# Binder mutations against an AraC family regulator

The target is an AraC family HTH transcriptional regulator from Hungatella.

Target sequence: MKIEFYREQDWLFSGEDGICTKIAFQDADTRSHNHNYYEFFLVGAGSATHHINDKKKIVNTGALVFIRPKDVHSFQNPSSDFCFYNLLVSRGTMDSCFSFLGTGCNADQLMENEMPPFRQLLPAELNNLLPSFEQLAIAHELNIVRFNTLLRAATVNLLTSYFLSYNLKLSHDIPTWLGLLALEMQKQQNYQEGLNALYRISQKSPEYLCRVFKKHLNKTPTEFINDIRIANAKLALEYTNRSILQICEEVGFDNTSHFYHLFKKDTGLSPKAFRELSSEVSVSQAP

Starting minibinder, the first baseline: SGRVLRAVRRLLRAARSPRTTPDLRDAALQLGGQIQAVEGAGDLAEADRFRWPWIIKLRILKRRAQYGDDPELAAAAQRVVDALS

This is the structural model for those sequences.
Amino acid sequence: MKIEFYREQDWLFSGEDGICTKIAFQDADTRSHNHNYYEFFLVGAGSATHHINDKKKIVNTGALVFIRPKDVHSFQNPSSDFCFYNLLVSRGTMDSCFSFLGTGCNADQLMENEMPPFRQLLPAELNNLLPSFEQLAIAHELNIVRFNTLLRAATVNLLTSYFLSYNLKLSHDIPTWLGLLALEMQKQQNYQEGLNALYRISQKSPEYLCRVFKKHLNKTPTEFINDIRIANAKLALEYTNRSILQICEEVGFDNTSHFYHLFKKDTGLSPKAFRELSSEVSVSQAP
Amino acid sequence: SGRVLRAVRRLLRAARSPRTTPDLRDAALQLGGQIQAVEGAGDLAEADRFRWPWIIKLRILKRRAQYGDDPELAAAAQRVVDALS
């Protein structure tokens, strides 16, 4: 067995909470290794074969991966333009971030799967995130006190924006990518847009998504999106003063009769009746 | 090797210059001290294990020294990289 074990002190100077470096193809570690710290890596260009936990996965430009201490991995066959940012986060710093975020982050679920959490970023997401990694690498070289602060903020942002867990353990047969898609569809911009966001984010064909949703969720993609829209309409009726027509439009329905039908089907009540009942129960304001 | 140990001694000497900032000095002394201890003990397996981490740290040290207008420390860090390569 030829697995190297790295410790954070092998890489970190005293007083550093982490490191951010841009790594070119000739410097990608081809030896199998694990470590006592956490990593995020973001592929900025090119591709490589990522060997991880006895499996292989090609990582391409825009791959964002959360490497856990138990993960054994190496890079093989990098393209000549392959480069990535490696963000090492000390165990103590990551533990503090998990504690700060609380149980909504669900750190145990991030550790549970055989494969590390993985995102294939869309071009717009990559264009937004890549400069942040570049800024971290510069700060790491120039001002370690500022770097430590920026690292904590970046770690929290990465966890909440890309790796916020869904409780997928309660749905044992659901593929991880499907669960992550469902999480992304909870964002207002996405469920408001509807099927086009679903196709864009999943990068799957409409026909394939229909089969997967029927098999694992026992509903169509349209039904799935409308369930999210109705759930958010209920929250808006309960906690805001926005008109029913405004809420209908904001959650992504372009036909009010269809909205009323689906809402009543789900709740047994019209939107107006639902708001009136909720107002009688929840009118008192918490301070 | 003796070549690495000679380069590290130069690094440690450059780090003690009055022009070297306390942060750069602390980093250079810690890194140079670790390399010196492992190489001095002749622990070939440990030296092989740490060679890449040391190169990465030395490159970071060099760039910080360059930014901090400490070209002697930067050159000394590069000499250790060359000896490790």
């Amino acid at each position: 067995m030829k697995i190297e074990f790295y410790r954070e002190q092998d890489w970190l100077f005293s007083g550093e909470d982490g490191i951010c470096t841009k790594i070119a193809f000739q410097d990608a570690d081809t030896r199998s290794h694990n470590h006592n710290y956490y990593e995020f890596f973001l592929v900025g260009a090119g591709s490589a074969t990522h060997h991880i936990n006895d499996k292989k996965k090609i990582v391409n430009t825009g791959a964002l991966v959360f490497i856990r201490p138990k993960d054994v991995h190496s890079f093989q066959n990098p393209s000549s333009d392959f480069c990535f940012y490696n963000l090492l986060v000390s165990r103590g710093t990551m533990d503090s971030c998990f504690s700060f975020l609380g149980t909504g982050c669900n750190a145990d679920q991030l550790m549970e799967n055989e494969m590390p959490p993985f995102r294939q970023l869309l071009p717009a997401e990559l264009n937004n995130l890549l400069p942040s990694f570049e800024q971290l690498a510069i700060a790491h070289e120039l001002n370690i006190v500022r770097f430590n602060t920026l690292l904590r903020a970046a770690t929290v942002n990465l966890l909440t924006s890309y790796f916020l867990s869904y409780n997928l353990k309660l749905s044992h047969d659901i593929p991880t990518w499907l669960g992550l898609l469902a999480l992304e569809m909870q964002k207002q911009q996405n469920y408001q847009e509807g099927l086009n966001a679903l196709y864009r984010i999943s990068q799957k064909s409409p026909e394939y998504l229909c089969r997967v949703f029927k098999k694992h969720l026992n509903k169509t993609p349209t039904e799935f999106i409308n369930d999210i829209r109705i759930a958010n309409a209920k929250l808006a009726l309960e906690y805001t003063n926005r008109s029913i027509l405004q809420i209908c439009e904001e959650v992504g329905f372009d036909n009010t009769s269809h909205f009323y039908h689906l809402f009543k089907k789900d709740t047994g009540l019209s939107p107006k009746a639902f708001r009136e009942l909720s107002s009688e129960v929840s009118v008192s304001q918490a301070p | 090797s003796g070549r690495v140990l000679r380069a590290v001694r130069r690094l440690l000497r450059a780090a003690r210059s009055p022009r070297t900032t306390p942060d750069l000095r602390d980093a250079a002394l810690q890194l140079g001290g670790q390399i010196q201890a492992v190489e001095g003990a002749g622990d070939l397996a440990e030296a092989d294990r740490f060679r890449w981490p040391w190169i990465i740290k030395l490159r970071i040290l060099k760039r910080r020294a360059q930014y901090g207008d400490d070209p002697e420390l930067a050159a000394a860090a590069q000499r250790v990289v060359d000896a490790l390569s």

All structures and outcomes here are computed from models of the binding interface, not measured.

## 1. What does R59M+R64L+Y67F do to binding?

This mutant is predicted to bind far worse, so the baseline stays. The binder's R59 and R64 originally form salt bridges with target D27 and E16, and R64 also hydrogen-bonds to target H140 and E141. Binder Y67 rests against target L142. The mutant cannot be placed reliably on the target. Losing both positive charges is a plausible cause, though no single mutation can be blamed.

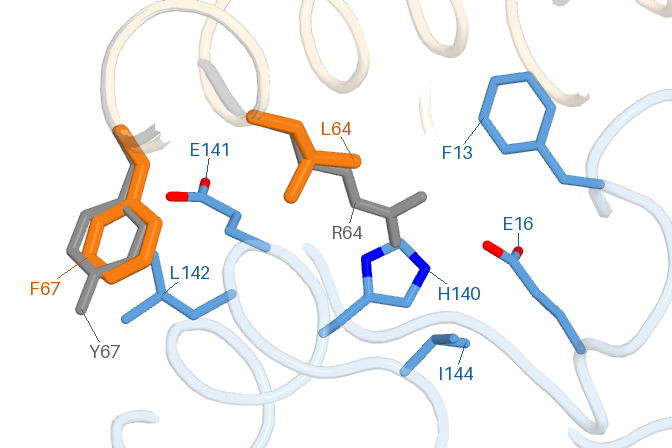
R64L and Y67F, laid onto the baseline's pose near target E16, H140, E141 and L142, with old side chains gray, new ones orange and target residues blue. In every panel, a dashed line is a polar contact in that particular model; only those that persist from model to model count as bonds in the text.

## 2. How does Q30E+L31I+K57R fare?

Predicted affinity is about the same, and the mutations are not kept. Binder E30 retains the hydrogen bond to the target's S14 backbone and adds contacts with the S14 and F13 side chains. Binder I31 meets F13 as leucine does. Binder R57 lies against target W11 and F13 but lacks lysine's hydrogen bonds to the Q9 and L12 backbone. Gains and losses may cancel.

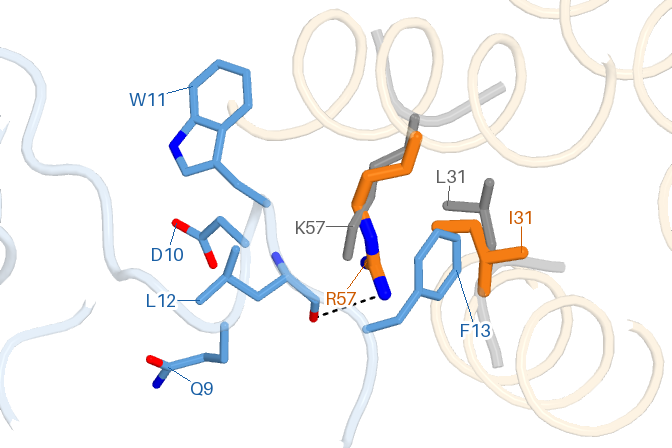
K57R and L31I beside target residues Q9 to F13.

## 3. What happens with A27N?

The mutation is predicted to improve binding and enters the baseline. Alanine and asparagine both touch target F13 from the binder's second helix, while elsewhere binder P53 loses contact with target Y6. The larger asparagine may fit the F13 ring more closely, but the contacts do not clearly explain the gain.

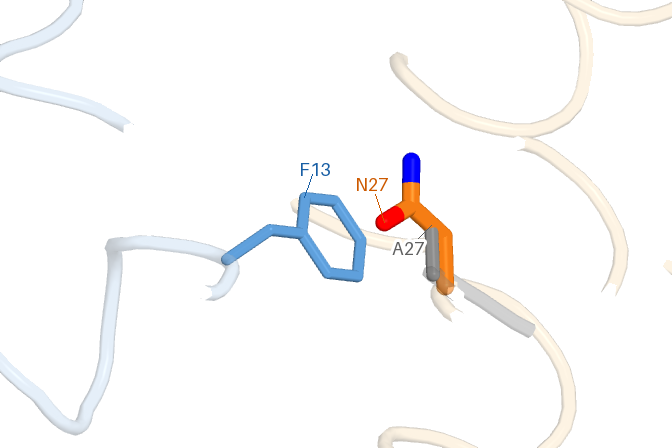
A27N beside target F13.

## 4. How does R64V compare with the baseline?

R64V is predicted to be very damaging and is dropped. From the binder's third helix, arginine pairs with target E16, hydrogen-bonds to H140 and leans on E141. With valine, no dependable bound arrangement emerges. A short, nonpolar side chain can supply neither the salt bridge nor the hydrogen bonds, and leucine at this position may help explain mutant 1 in the same way.

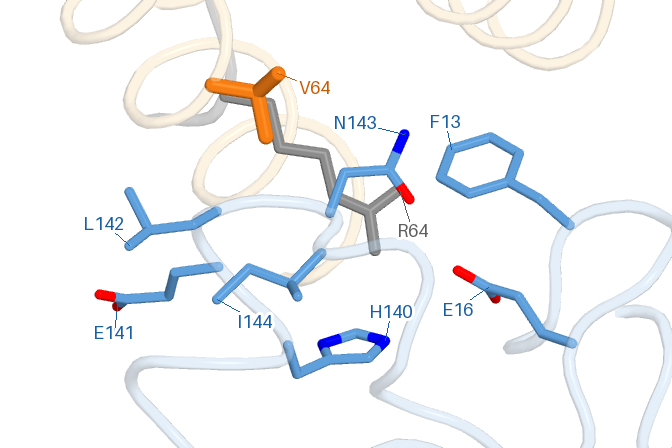
R64V near target F13, E16 and H140 to I144.

## 5. What is the effect of P53F?

The swap is predicted to be tolerated, with no gain, so proline stays. Binder P53 touches target W11, and phenylalanine reaches Y6 as well. Meanwhile, binder K57 loses its hydrogen bond to the target's Q9 backbone, which may offset the added aromatic contact.

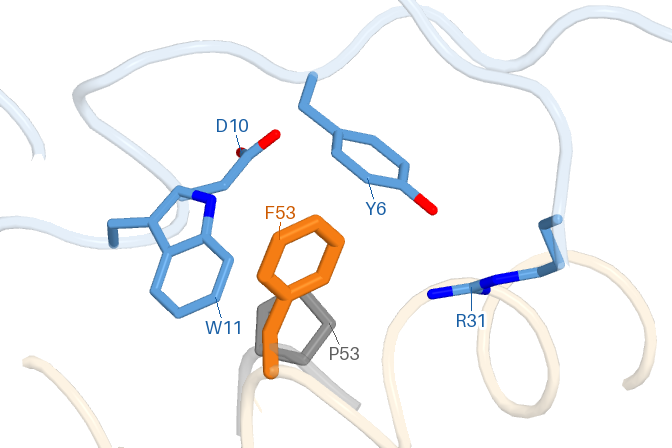
P53F among target Y6, D10, W11 and R31.

## 6. What does D23F do?

Predicted affinity is higher, making this mutant the baseline. Aspartate, in the binder's second helix, has no lasting contact with the target, whereas phenylalanine settles against target I144. Covering that nonpolar side chain with an aromatic ring probably accounts for the gain, even though binder K57 again loses its bond to target Q9.

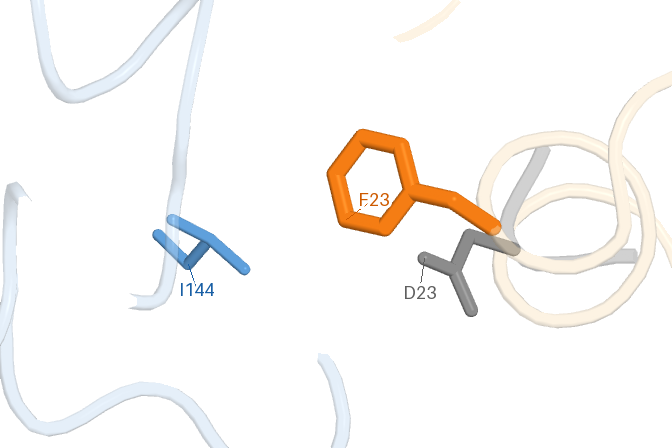
D23F beside target I144.

## 7. How does F50L+K57R+S85R affect binding?

The combination is predicted to be advantageous, and all three mutations are carried forward. At binder position 57, a hydrogen bond to the target's L12 backbone gives way to bonds with the D10 and W11 backbone. Binder L50 meets target D10 as phenylalanine does, and the binder's terminal R85 finds no regular partner.

Elsewhere, binder D48 gains a backbone hydrogen bond to target R31, and binder P53 regains target Y6. Arginine's several hydrogen-bond donors may suit this stretch of backbone, but K57R also appears in the neutral mutant 2, so it cannot take the credit alone.

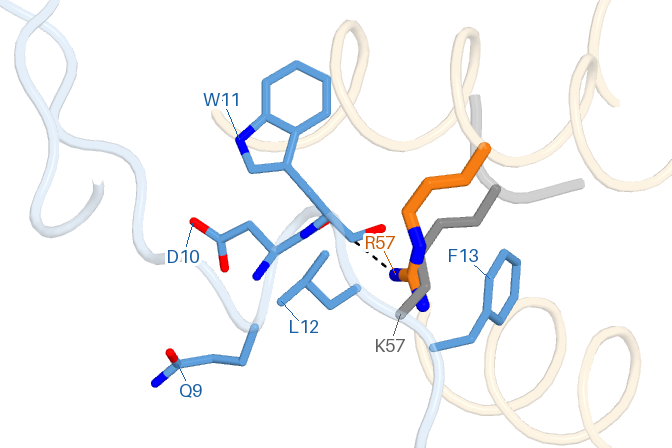
K57R alongside target Q9, D10, W11, L12 and F13.

## 8. What follows from R63I?

This mutant is predicted to bind about as well as the baseline and is not adopted. Binder R63 hydrogen-bonds to target T21 and forms a salt bridge with E141, while isoleucine simply touches E141. Neighboring binder R64 also loses some contact with target H140 and E141. Perhaps R63's polar bonds gain little over the bonds it would make with water.

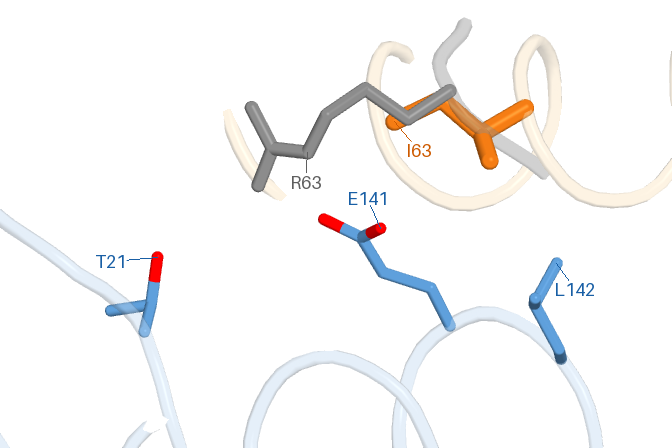
R63I near target T21, E141 and L142.

## 9. How does D48L+L50F+R57E fare?

Predicted affinity is far lower, and the baseline stands. The mutations remove binder D48's salt bridge with target R31 and reverse the charge at binder position 57, next to target D10. The mutant has no trustworthy docked position, so its contacts are unknown. Glutamate cannot donate arginine's hydrogen bonds and may repel D10, making it a likely contributor. L50F only restores an earlier residue.

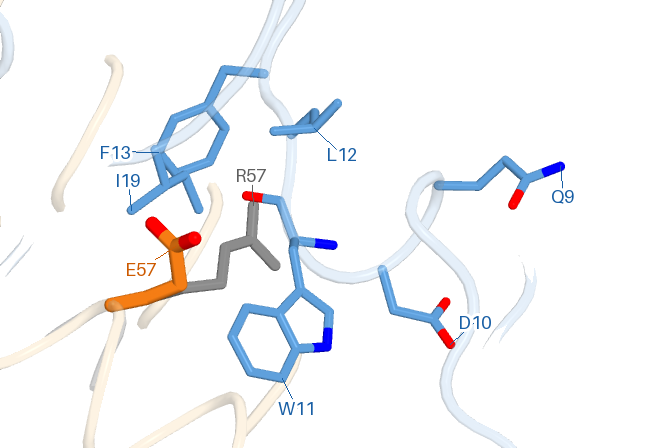
R57E near target Q9 to F13 and I19.

## 10. What happens with I60L?

I60L is predicted to be harmless but offers no advantage, so isoleucine remains. Binder I60 sits against target I19 and H140. Leucine keeps H140 and trades I19 for F13 and E141, while binder R64 loses a hydrogen bond to H140. This patch seems to accept either nonpolar shape.

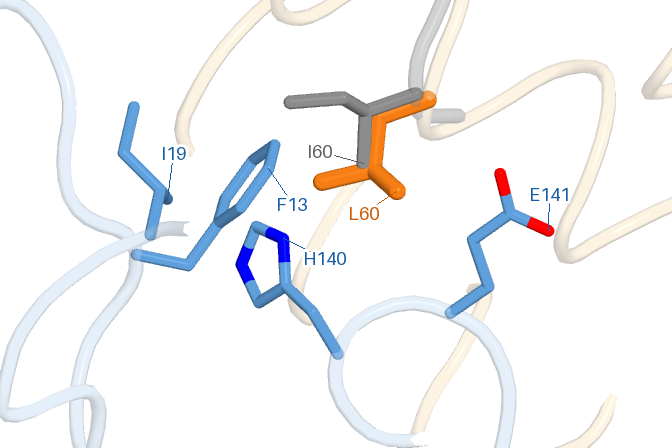
I60L among target F13, I19, H140 and E141.

## 11. What does W52R do to binding?

Predicted binding is essentially unchanged, and tryptophan stays. Binder W52 lies across target W11, D27 and D29. Arginine gives up W11 but hydrogen-bonds to the D27 backbone and forms a salt bridge with D29. With both aromatic and acidic neighbors available, one kind of interaction apparently substitutes for the other.

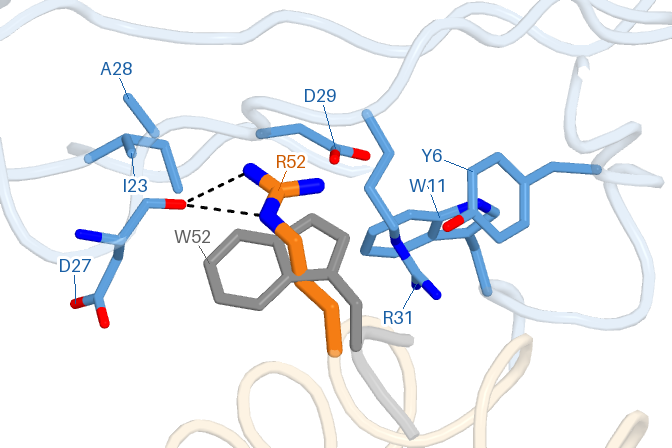
W52R near target Y6, W11, D27 and D29.

## 12. How does D48R+I60L+R85H compare?

The set is predicted to be tolerated without benefit, and is left out. At binder position 48, arginine removes a possible repulsion from target E4, but loses the bonds to target R31 and approaches the positive K2. One charge conflict seems to replace another. Binder L60 repeats its contacts from mutant 10, and neither residue at position 85 engages the target consistently.

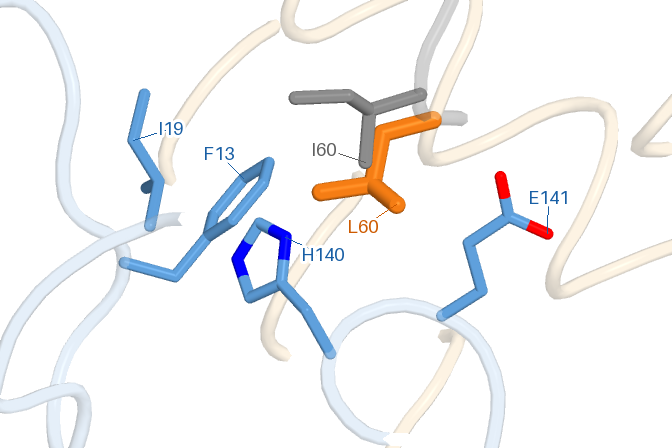
I60L with target F13, I19, H140 and E141.

## 13. What is the effect of Q30V?

Predicted affinity holds level, so glutamine is retained. Binder Q30 touches target F13 and hydrogen-bonds to the S14 backbone, and the shorter valine does neither. New contacts along the binder's third helix may compensate: R49, W52 and I56 pick up target Y6, H33 and D27, respectively.

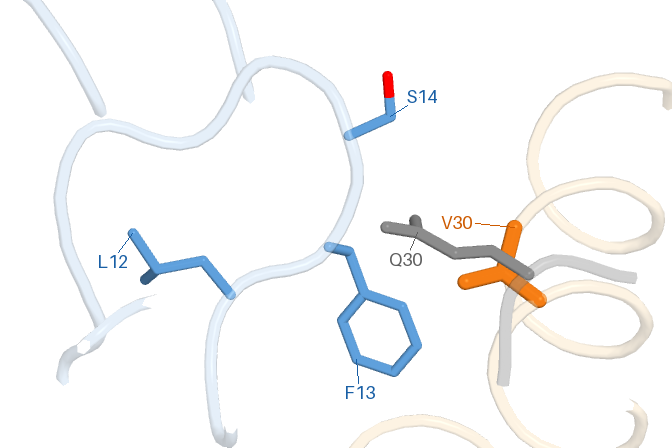
Q30V beside target L12, F13 and S14.

## 14. What follows from L31I+E39F+Y67R?

This mutant is predicted to bind better and becomes the baseline. Where binder Y67 touches only target L142, arginine also reaches I138 and forms a salt bridge with E141. Binder I31 keeps the contact with target F13, and position 39 has no stable partner before or after.

Smaller shifts follow, including added contact between binder Q30 and target S14. Arginine's long stem and charged tip appear well matched to the nonpolar and acidic patch around E141, but Y67R is not tested alone.

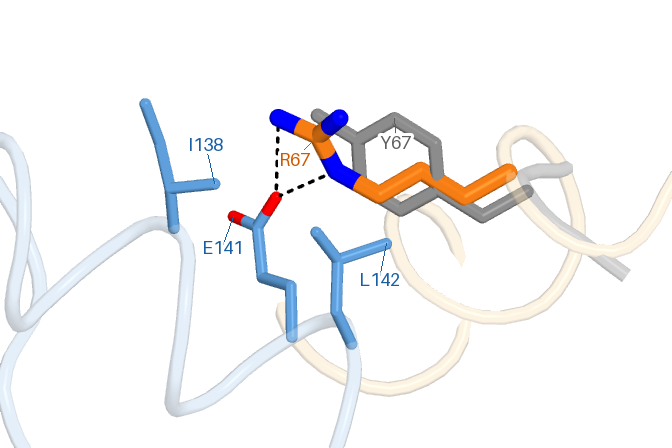
Y67R beside target I138, E141 and L142.

## 15. What does I55L do?

The mutation is predicted to be neutral and is not kept. Binder I55 only grazes target D27, and leucine makes no persistent contact. A salt bridge between binder R85 and target D27 disappears, as does a close approach of binder R51 to the like-charged target R31. Position 55 seems to contribute little directly.

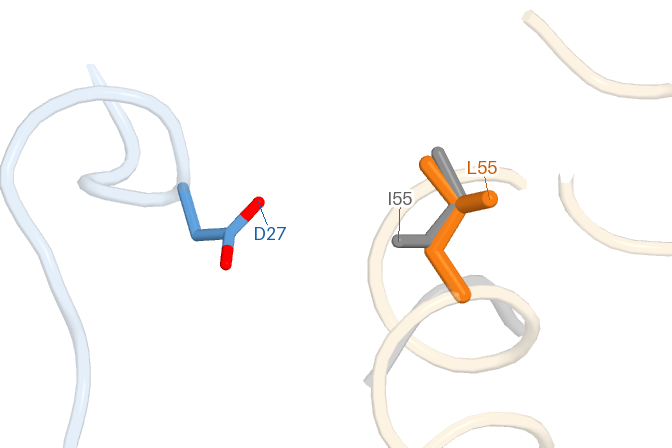
I55L near target D27.

## 16. How does N27V+D48E+R57A affect binding?

Together these mutations are predicted to impair binding severely, and none is kept. Binder V27 leaves target F13 and merely brushes S14, while binder E48 preserves the bonds to target R31. Binder A57 still touches F13 but loses both the packing and the backbone hydrogen bond with target W11.

Binder Q30 and I60 also lose contacts with target S14 and I19, respectively. A looser fit around W11 and F13 is a plausible cause, though the mutations' effects cannot be separated.

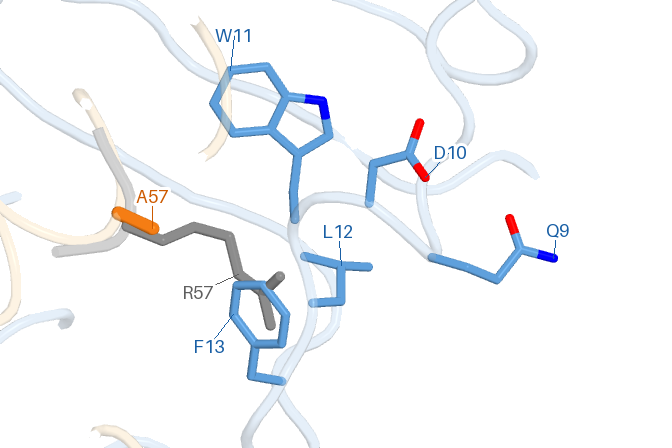
R57A alongside target residues Q9 to F13.

## What does this target want from a binder?

The best design is mutant 14, which is predicted to bind far better than the start and has a confidently modelled interface. It carries D23F+A27N+L31I+E39F+F50L+K57R+Y67R+S85R.

Final sequence: SGRVLRAVRRLLRAARSPRTTPFLRDNALQIGGQIQAVFGAGDLAEADRLRWPWIIRLRILKRRAQRGDDPELAAAAQRVVDALR

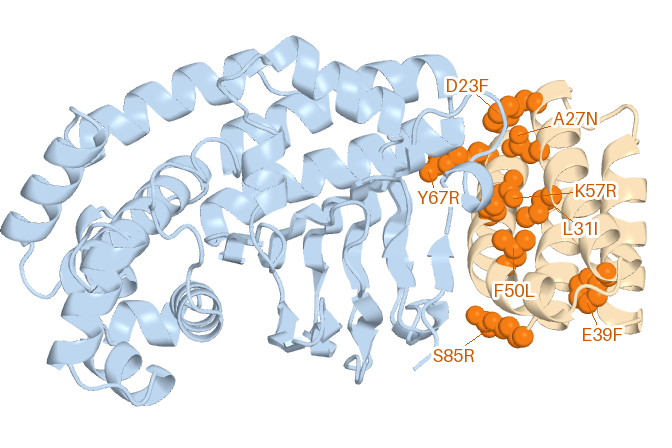
The whole final complex, with the target pale blue, the binder pale orange and side chains that differ from the start as orange spheres.

On the binder's second helix, the predictions favor phenylalanine at 23 against target I144 and asparagine at 27 against target F13, each supported by a single mutation. Leucine or isoleucine at 31 also covers F13.

The third helix carries most of the interface. Its W52, P53, I56 and I60 cover target Y6, W11 and I19, while arginines face the acidic residues nearby. The clearest case is binder R64, which reaches target E16 and H140. Binder R57, along the target's W11 backbone, and binder R67, beside target E141, are favored only as parts of combinations. Binder positions 30, 52, 53, 55, 60 and 63 each tolerate the single replacement tried.

The predictions argue against a nonpolar residue at 64 and, less directly, against a small or acidic one at 57. At both positions they favor a long, positively charged side chain that can donate hydrogen bonds.